# Editing a minibinder against an EthD domain-containing protein

The starting design was a 77-residue minibinder, modelled with two of its helices lying against a mostly helical patch on a bacterial EthD domain-containing protein. All structures here were computed, and every effect on binding is a prediction rather than a measurement.

Target sequence: MIKSIAMMKRKPGISHEEFVRYYEEVHAPLGLKHFPFARYVRNFVKPIPGQEEPPFDVITEFWFANEDDHRKALEFNATPAAKIFREDEDRFMDSSKTVGYLVDERESKILR

Starting binder: MSLTDFEQFMSYLQEMYSLLFKLRKKDGGEARDAIIAKIDAARGGFSQYLMSPDDMTDEALAEVRALVEEARRVLAQ

The predicted pose of the binder on its target:
Amino acid sequence: MIKSIAMMKRKPGISHEEFVRYYEEVHAPLGLKHFPFARYVRNFVKPIPGQEEPPFDVITEFWFANEDDHRKALEFNATPAAKIFREDEDRFMDSSKTVGYLVDERESKILR
Amino acid sequence: MSLTDFEQFMSYLQEMYSLLFKLRKKDGGEARDAIIAKIDAARGGFSQYLMSPDDMTDEALAEVRALVEEARRVLAQ
């Protein structure tokens, strides 16, 4: 498994609720159509009373089954279809605040 | 469905959300509240066509177009 994460902030003037709905109703389906994800998870940040405005509205996790699928996803970014997906991000995200990482995931087994 | 029809559907769908966002910023009004309610009722059903474009119908395209046209009219008031 190859895993990456991205953190994204909603566009100024869009509510968190509309950001969630647009992501789930438009952007995530486009992602599923165009990328060979093994798993695709959006973690929307929940407000905590008394906490300052979070720097991100979502932490998105992407999994690819192997290096070949990950390479295909990177190669997709050079295609006209990738432009459609990146332009869709600009409709609801502040792209200047997007941060992404390739990660080495470590998971504990919980035996109960 | 042709590729051109899917591109039109996508364009209308994306505009529908852009207009919805603008409508929610406006002060209340009967026409504004009515189109917001129509969009909210319909929007969940459009996602399936993004994942399965071959299932998209002329009726679905006409529906999203009609929502956009109404939203444009309301914002122009």

On the binder's first helix, M10, L13 and Y17 covered the target's L30, V26 and Y22, and Y17 also hydrogen-bonded to target E25. Binder Q14 reached target D88 and R91, while binder F21, R24 and K25 met target I14, E18 and G13, respectively. On the second helix, R43 formed salt bridges with target E18 and E25, and S47, L50 and M51 lay along target E25, V26 and P29. Just beyond, the binder's loop residue P53 touched target K33.

Edits always refer to the binder. Each mutant was built on the current lead, the best design up to that point, and compared with it.

## 1. S47N/P53Y

What S47N/P53Y did, basically, was reduce predicted binding sharply. Binder S47 had rested against target E25, and P53 against target K33. The mutant could not be placed reliably, so its contacts are unknown. Both new side chains are larger, and losing proline also loosens a loop, so either edit may have spoiled the fit. The starting design remained the lead.

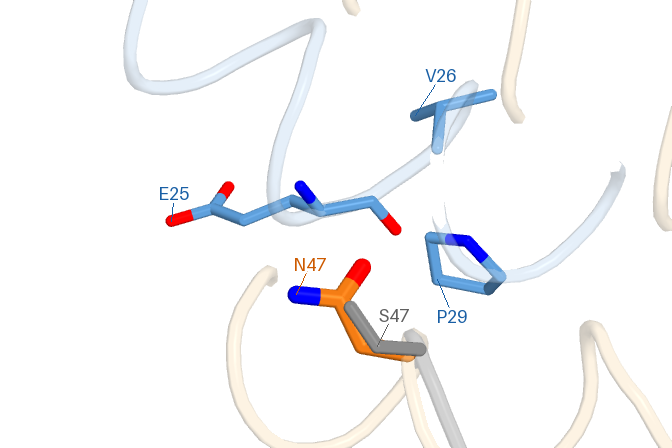
S47N laid onto the earlier pose near target E25, V26 and P29, with the old side chain gray, the new one orange and target residues blue. Throughout, dashed lines are the polar contacts of just the one model drawn; only those that persist from model to model count as bonds in the text.

## 2. R43W

The R43W variant, set against the current lead, was predicted to be a much weaker binder. Binder R43 had bridged target E18 and E25 while lying against the like-charged target R21. No dependable pose emerged with tryptophan. This single edit suggests that a bulky, neutral ring is a poor substitute for a flexible cation at this acidic spot.

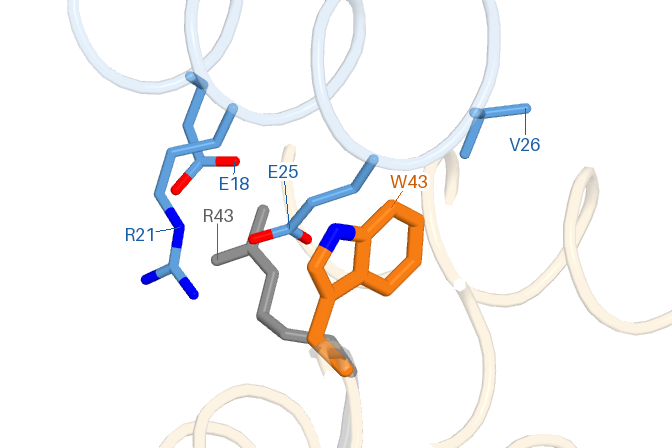
R43W laid onto the earlier pose, with target E18, R21, E25 and V26.

## 3. R24E/M51A

With R24E/M51A, binding to the target held about steady, per the model. Reversing the charge at binder position 24 traded a salt bridge with target E18 for one with target R21. Binder A51 gave up methionine's contact with target P29 and made a backbone hydrogen bond to target K33.

The pose shifted as well. Binder F6 picked up target I84, M10 moved from target L30 to R91, and the binder's Q14 and F21 lost their links to target D88 and I14. Gains and losses apparently cancelled, and the lead was unchanged.

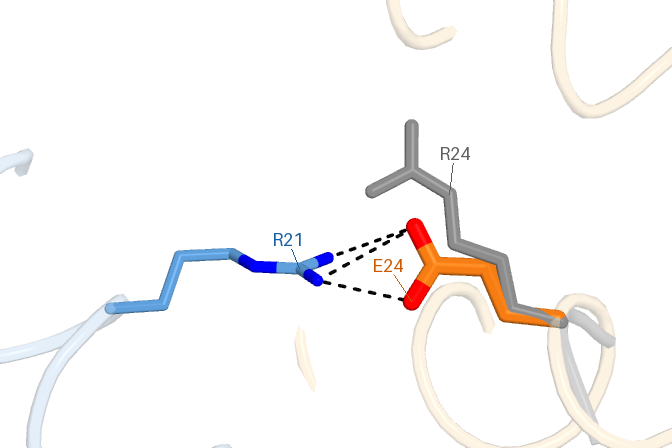
R24E beside target R21, with the old binder laid onto the new pose.

## 4. S18E/M51Y

What S18E/M51Y did was boost predicted binding. Binder S18, on the first helix, had had no lasting contact, whereas the longer, acidic glutamate lay against target R91 and formed a salt bridge with it. Binder Y51 kept the contact with target P29 and extended it to L32, as suits a broad ring on a nonpolar surface. Either edit or both could account for the gain, and this mutant became the lead.

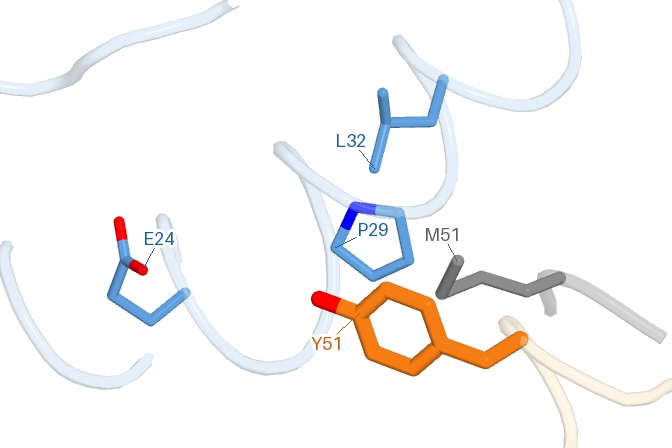
M51Y with target E24, P29 and L32.

## 5. L3E/K25R

The L3E/K25R variant was modelled as a stronger binder than the current lead. Binder K25 had simply rested on target G13. Arginine, with its wider array of hydrogen-bond donors, bonded to the G13 backbone and formed a salt bridge with target E18. Binder position 3 made no stable contact before or after, so K25R is the likelier cause, though it was not tested alone. Both edits were carried forward.

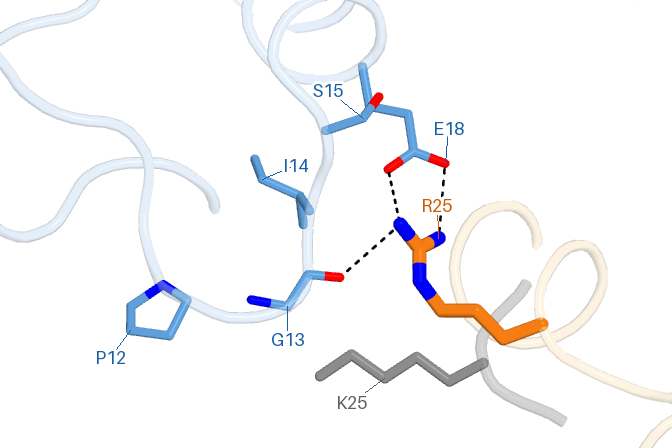
K25R with target P12, G13, I14, S15 and E18.

## 6. L50K/Y51S

When L50K/Y51S was tried, binding dropped steeply, per the model. Binder L50 and Y51 had together covered target V26, P29 and L32, and the mutant had no trustworthy pose. Putting a charge and a small polar group over this nonpolar patch probably removed much of the second helix's grip.

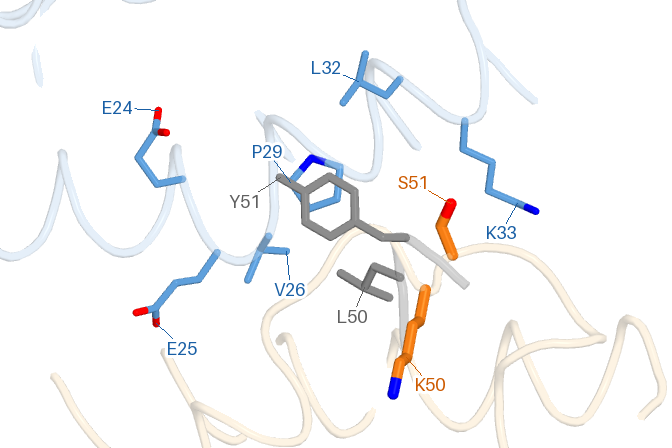
L50K/Y51S laid onto the earlier pose, with target E24, E25, V26, P29, L32 and K33.

## 7. M56F

The effect of M56F was to boost predicted binding. This binder loop position had no lasting contact with the target as either methionine or phenylalanine. Elsewhere, binder Y51 gained a hydrogen bond to the backbone of target E24. The new ring may have helped settle the end of the second helix, but its own contacts do not explain the gain. M56F joined the lead.

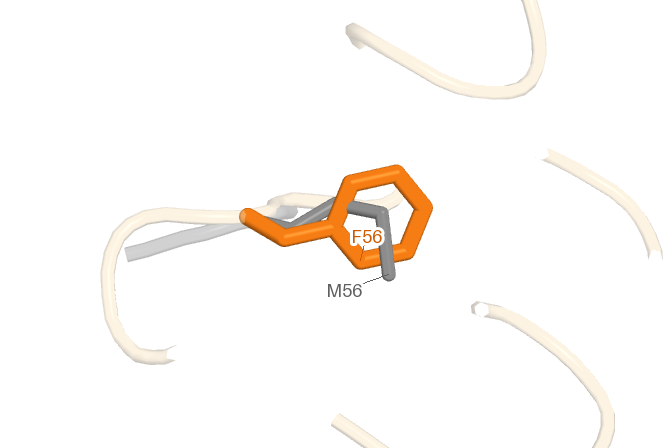
M56F, with no target residue near enough to be drawn.

## 8. T4S/M10I/D27E

Set against the current lead, T4S/M10I/D27E was a stronger binder in the prediction. Binder I10 sat on target L30, as methionine had, while binder positions 4 and 27 made no stable contact before or after. A stiffer, branched side chain may suit L30, but the contacts offer no clear explanation and do not separate the edits. All three were kept.

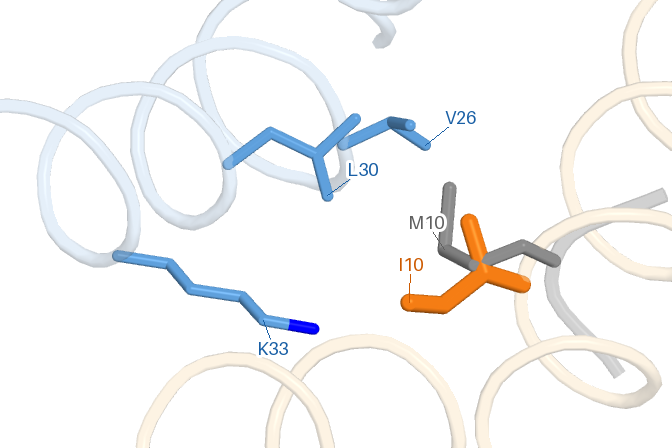
M10I with target V26, L30 and K33.

## 9. R43D/L50K

With R43D/L50K, modelled binding fell far below that of the current lead. Binder D43 formed a salt bridge with target R21 but put a negative charge beside target E25, arginine's former partner. Binder K50 no longer held target V26 and P29.

The binder's E3 and D40 gained salt bridges with target K33 and R21, but its I10 left target L30 and its Y17 lost the hydrogen bond to target E25. The new ion pairs seemingly could not repay those losses.

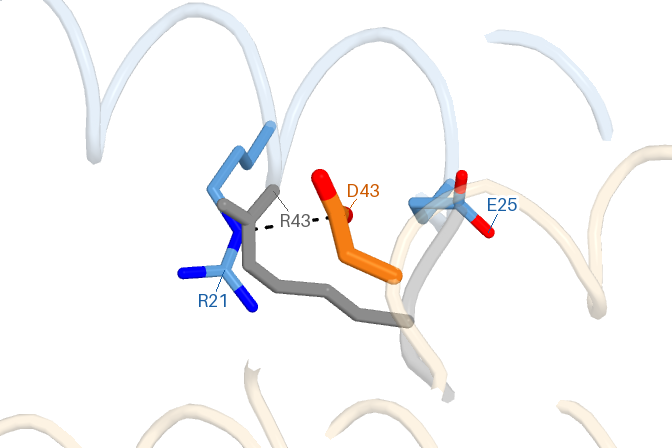
R43D with target R21 and E25, the old binder laid onto the new pose.

## 10. Q14H/R25K/Y51R

What Q14H/R25K/Y51R did was cut predicted binding severely. Binder H14 hydrogen-bonded to target R91 instead of D88. Binder K25 only grazed target G13, without arginine's backbone bond or its bridge to target E18. Binder R51 retained target E24 and P29 but lost L32. The binder's I10 and L13 also came off target L30 and V26, so the damage was spread out and cannot be assigned to one edit.

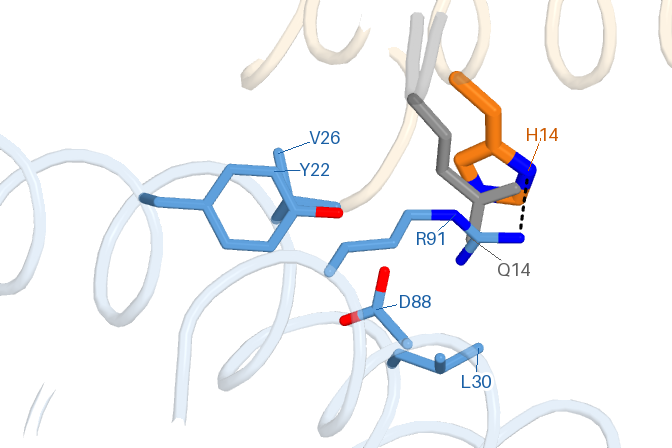
Q14H with target Y22, V26, L30, D88 and R91.

## 11. E18P/Y51F

The E18P/Y51F variant was predicted to bind far more weakly than the current lead. Proline removed the binder's salt bridge to target R91 and may have distorted the first helix, since binder F21 also lost target I14 and Y22, and binder R24 lost its bridge to target E18. Binder F51 still covered target P29 and L32 but lacked the hydroxyl to bond with the backbone of target E24.

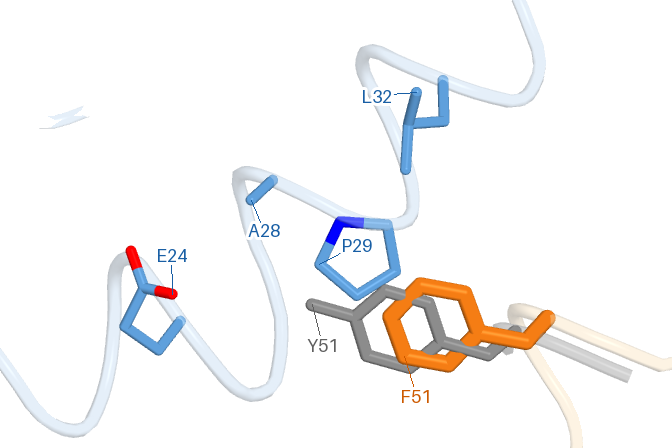
Y51F with target E24, A28, P29 and L32.

## 12. L13M/R43H/S47P

When L13M/R43H/S47P was tried, computed binding dropped heavily. Binder M13 only brushed target V26, where leucine had been seated. Binder H43 hydrogen-bonded to target R21 and E25 but no longer made a salt bridge. Binder P47 still touched target E25, without serine's hydrogen bond to its backbone. Proline may also have bent the second helix, as binder L50 lost target V26 and Y51 lost its bond to target E24.

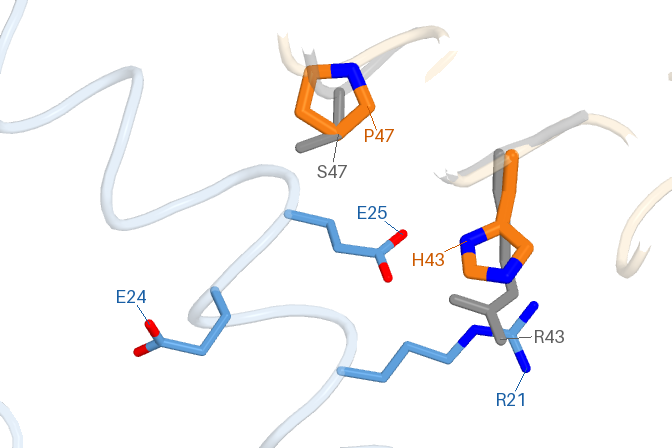
R43H/S47P with target R21, E24 and E25.

## 13. R25A/R43Y

R25A/R43Y greatly reduced predicted binding. Binder A25 was too short to reach target G13 or E18, and binder Y43 lay against target R21 and E25 with no charge to pair with the glutamate. The binder's Y17 and S47 also lost their hydrogen bonds to target E25, and its L50 left target V26. New hydrogen bonds to target R21 apparently did not compensate.

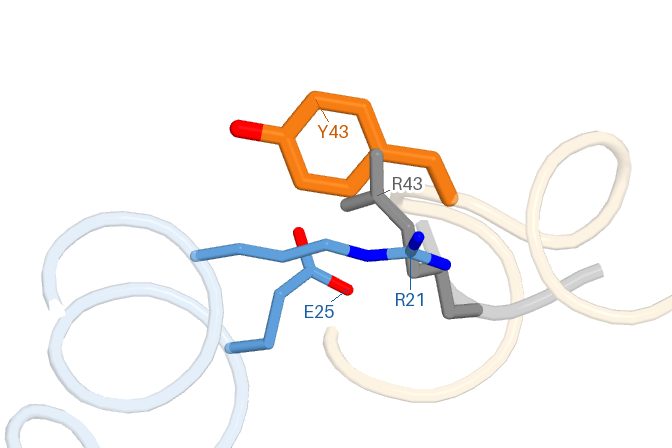
R43Y with target R21 and E25, the old binder laid onto the new pose.

## 14. F21Y/Y51M

Compared with the current lead, F21Y/Y51M was a much weaker binder in the model. Binder F21 had nestled among target I14, E18 and Y22. Tyrosine added a hydrogen bond to the backbone of target E18 but lost Y22, perhaps because accommodating the hydroxyl displaced the ring. Returning binder position 51 to methionine preserved contact with target P29 and L32 but gave up the bond to target E24.

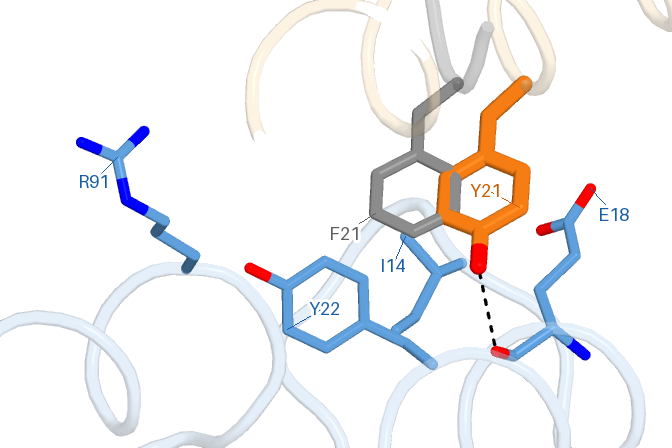
F21Y with target I14, E18, Y22 and R91.

## 15. R25K/R43D/Y51A

With R25K/R43D/Y51A, binding fell steeply, per the model. The edits removed the binder side chains that had held target G13 and E18, target E25, and target E24, P29 and L32, respectively. No reliable pose was found, plausibly because both helices lost anchors at once.

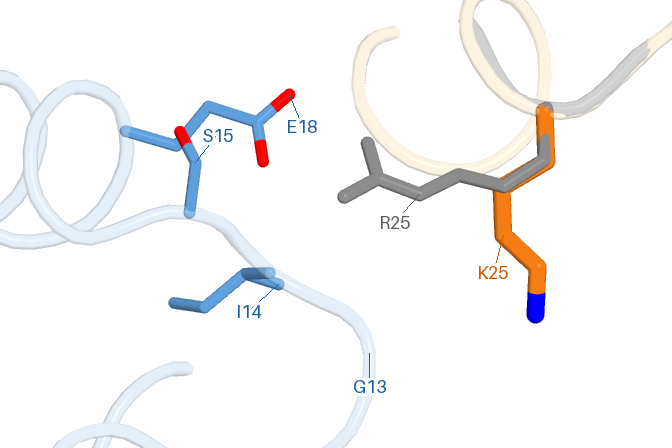
R25K laid onto the earlier pose, with target G13, I14, S15 and E18.

## 16. Q14R/F21Y

What Q14R/F21Y did was lower predicted binding by a wide margin. In place of glutamine's hydrogen bond to target D88, binder R14 made a salt bridge with it and bonded to the backbone of target I84. However, it also brought a positive charge next to target R91, and binder E18 stopped packing against that residue. Binder Y21 again gained the backbone bond to target E18 and lost target Y22. Repulsion, the altered ring fit, or both may have outweighed the added bonds.

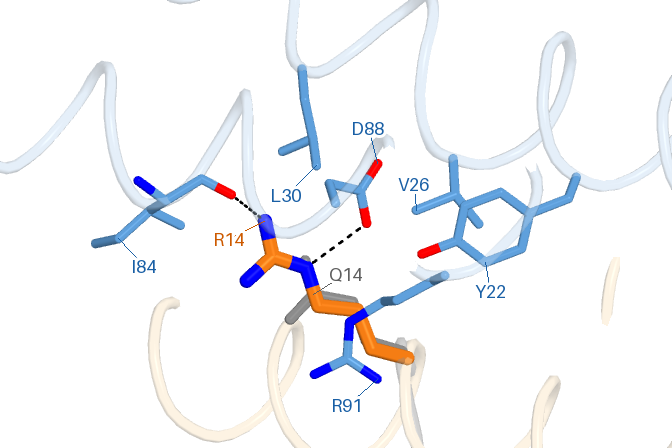
Q14R with target Y22, V26, L30, I84, D88 and R91.

## 17. R25K/Y51A

The R25K/Y51A variant was expected to be a far weaker binder than the current lead. Binder K25 made only glancing contact with target G13 and no bridge to target E18, suggesting that positive charge alone could not replace arginine. Binder A51 lost all of tyrosine's contacts with target E24, P29 and L32. Alanine had been tolerated there in mutant 3, but as a replacement for methionine and in a shifted pose.

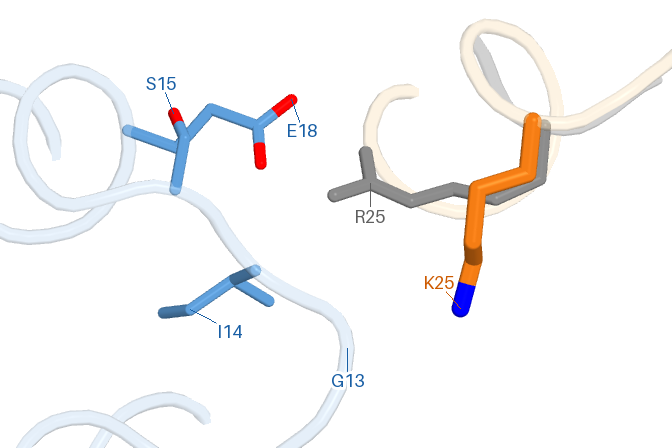
R25K with target G13, I14, S15 and E18.

## 18. R24F/S47A

When R24F/S47A was tried, binding dropped, per the model, though less than with the preceding mutant. Binder F24 lay against target E18 without arginine's salt bridge, and binder A47 touched target E25 without serine's hydrogen bond to its backbone. Both kept their neighbours while losing a polar link, which may explain the milder penalty. Neither edit was kept.

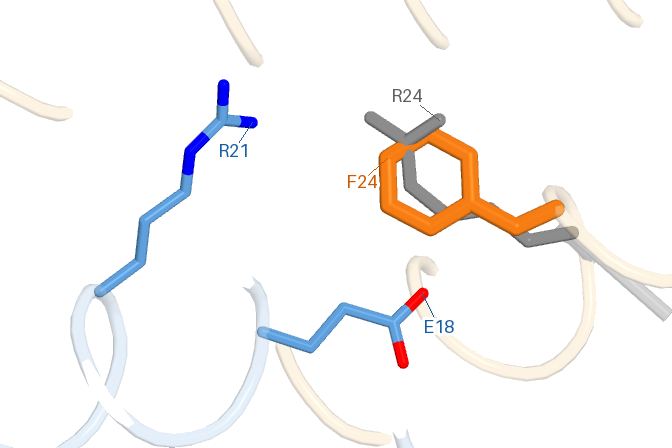
R24F with target E18 and R21.

## The final design

The best design overall was mutant 8, carrying L3E/T4S/M10I/S18E/K25R/D27E/M51Y/M56F. It was predicted to bind far better than the starting design, and its interface was modelled with confidence.

Final binder: MSESDFEQFISYLQEMYELLFKLRRKEGGEARDAIIAKIDAARGGFSQYLYSPDDFTDEALAEVRALVEEARRVLAQ

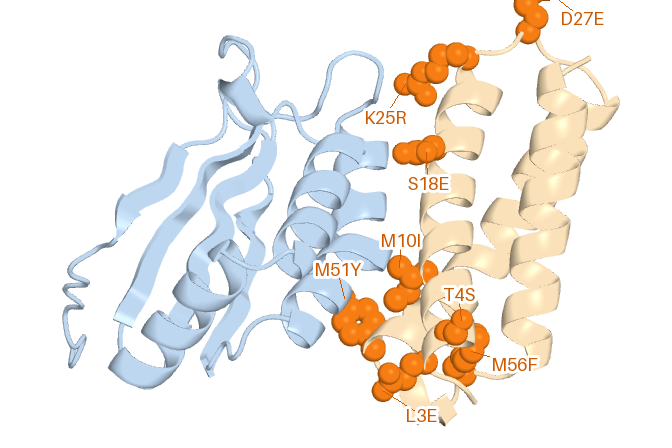
The final complex, with the target pale blue, the binder pale orange and the side chains that differ from the start as orange spheres.

## What this target wants from a binder

The predictions favor a nonpolar core bordered by well-matched polar groups, although most edits came in combinations, which leaves individual preferences tentative. In the core, they favor aliphatic side chains at binder positions 10, 13 and 50, over target L30, V26 and P29. Aromatic rings complete it: binder Y17 on target Y22, E25 and V26, F21 against target I14 and Y22, and Y51 covering target P29 and L32 while bonding to the E24 backbone.

Around that core, the models favor arginine at binder position 43 for target E25, and at position 25 for target G13 and E18, supported by binder R24. They also favor binder Q14 and E18 facing target D88 and R91, and a small hydrogen-bond donor, serine, at binder position 47. Phenylalanine at binder position 56 helped without a direct contact.

The predictions argue against replacing binder R43, placing lysine at position 50, adding a hydroxyl to F21, giving up R25 or Y51, and putting proline within either helix. Extra polar bonds did not rescue mutants that had loosened the core.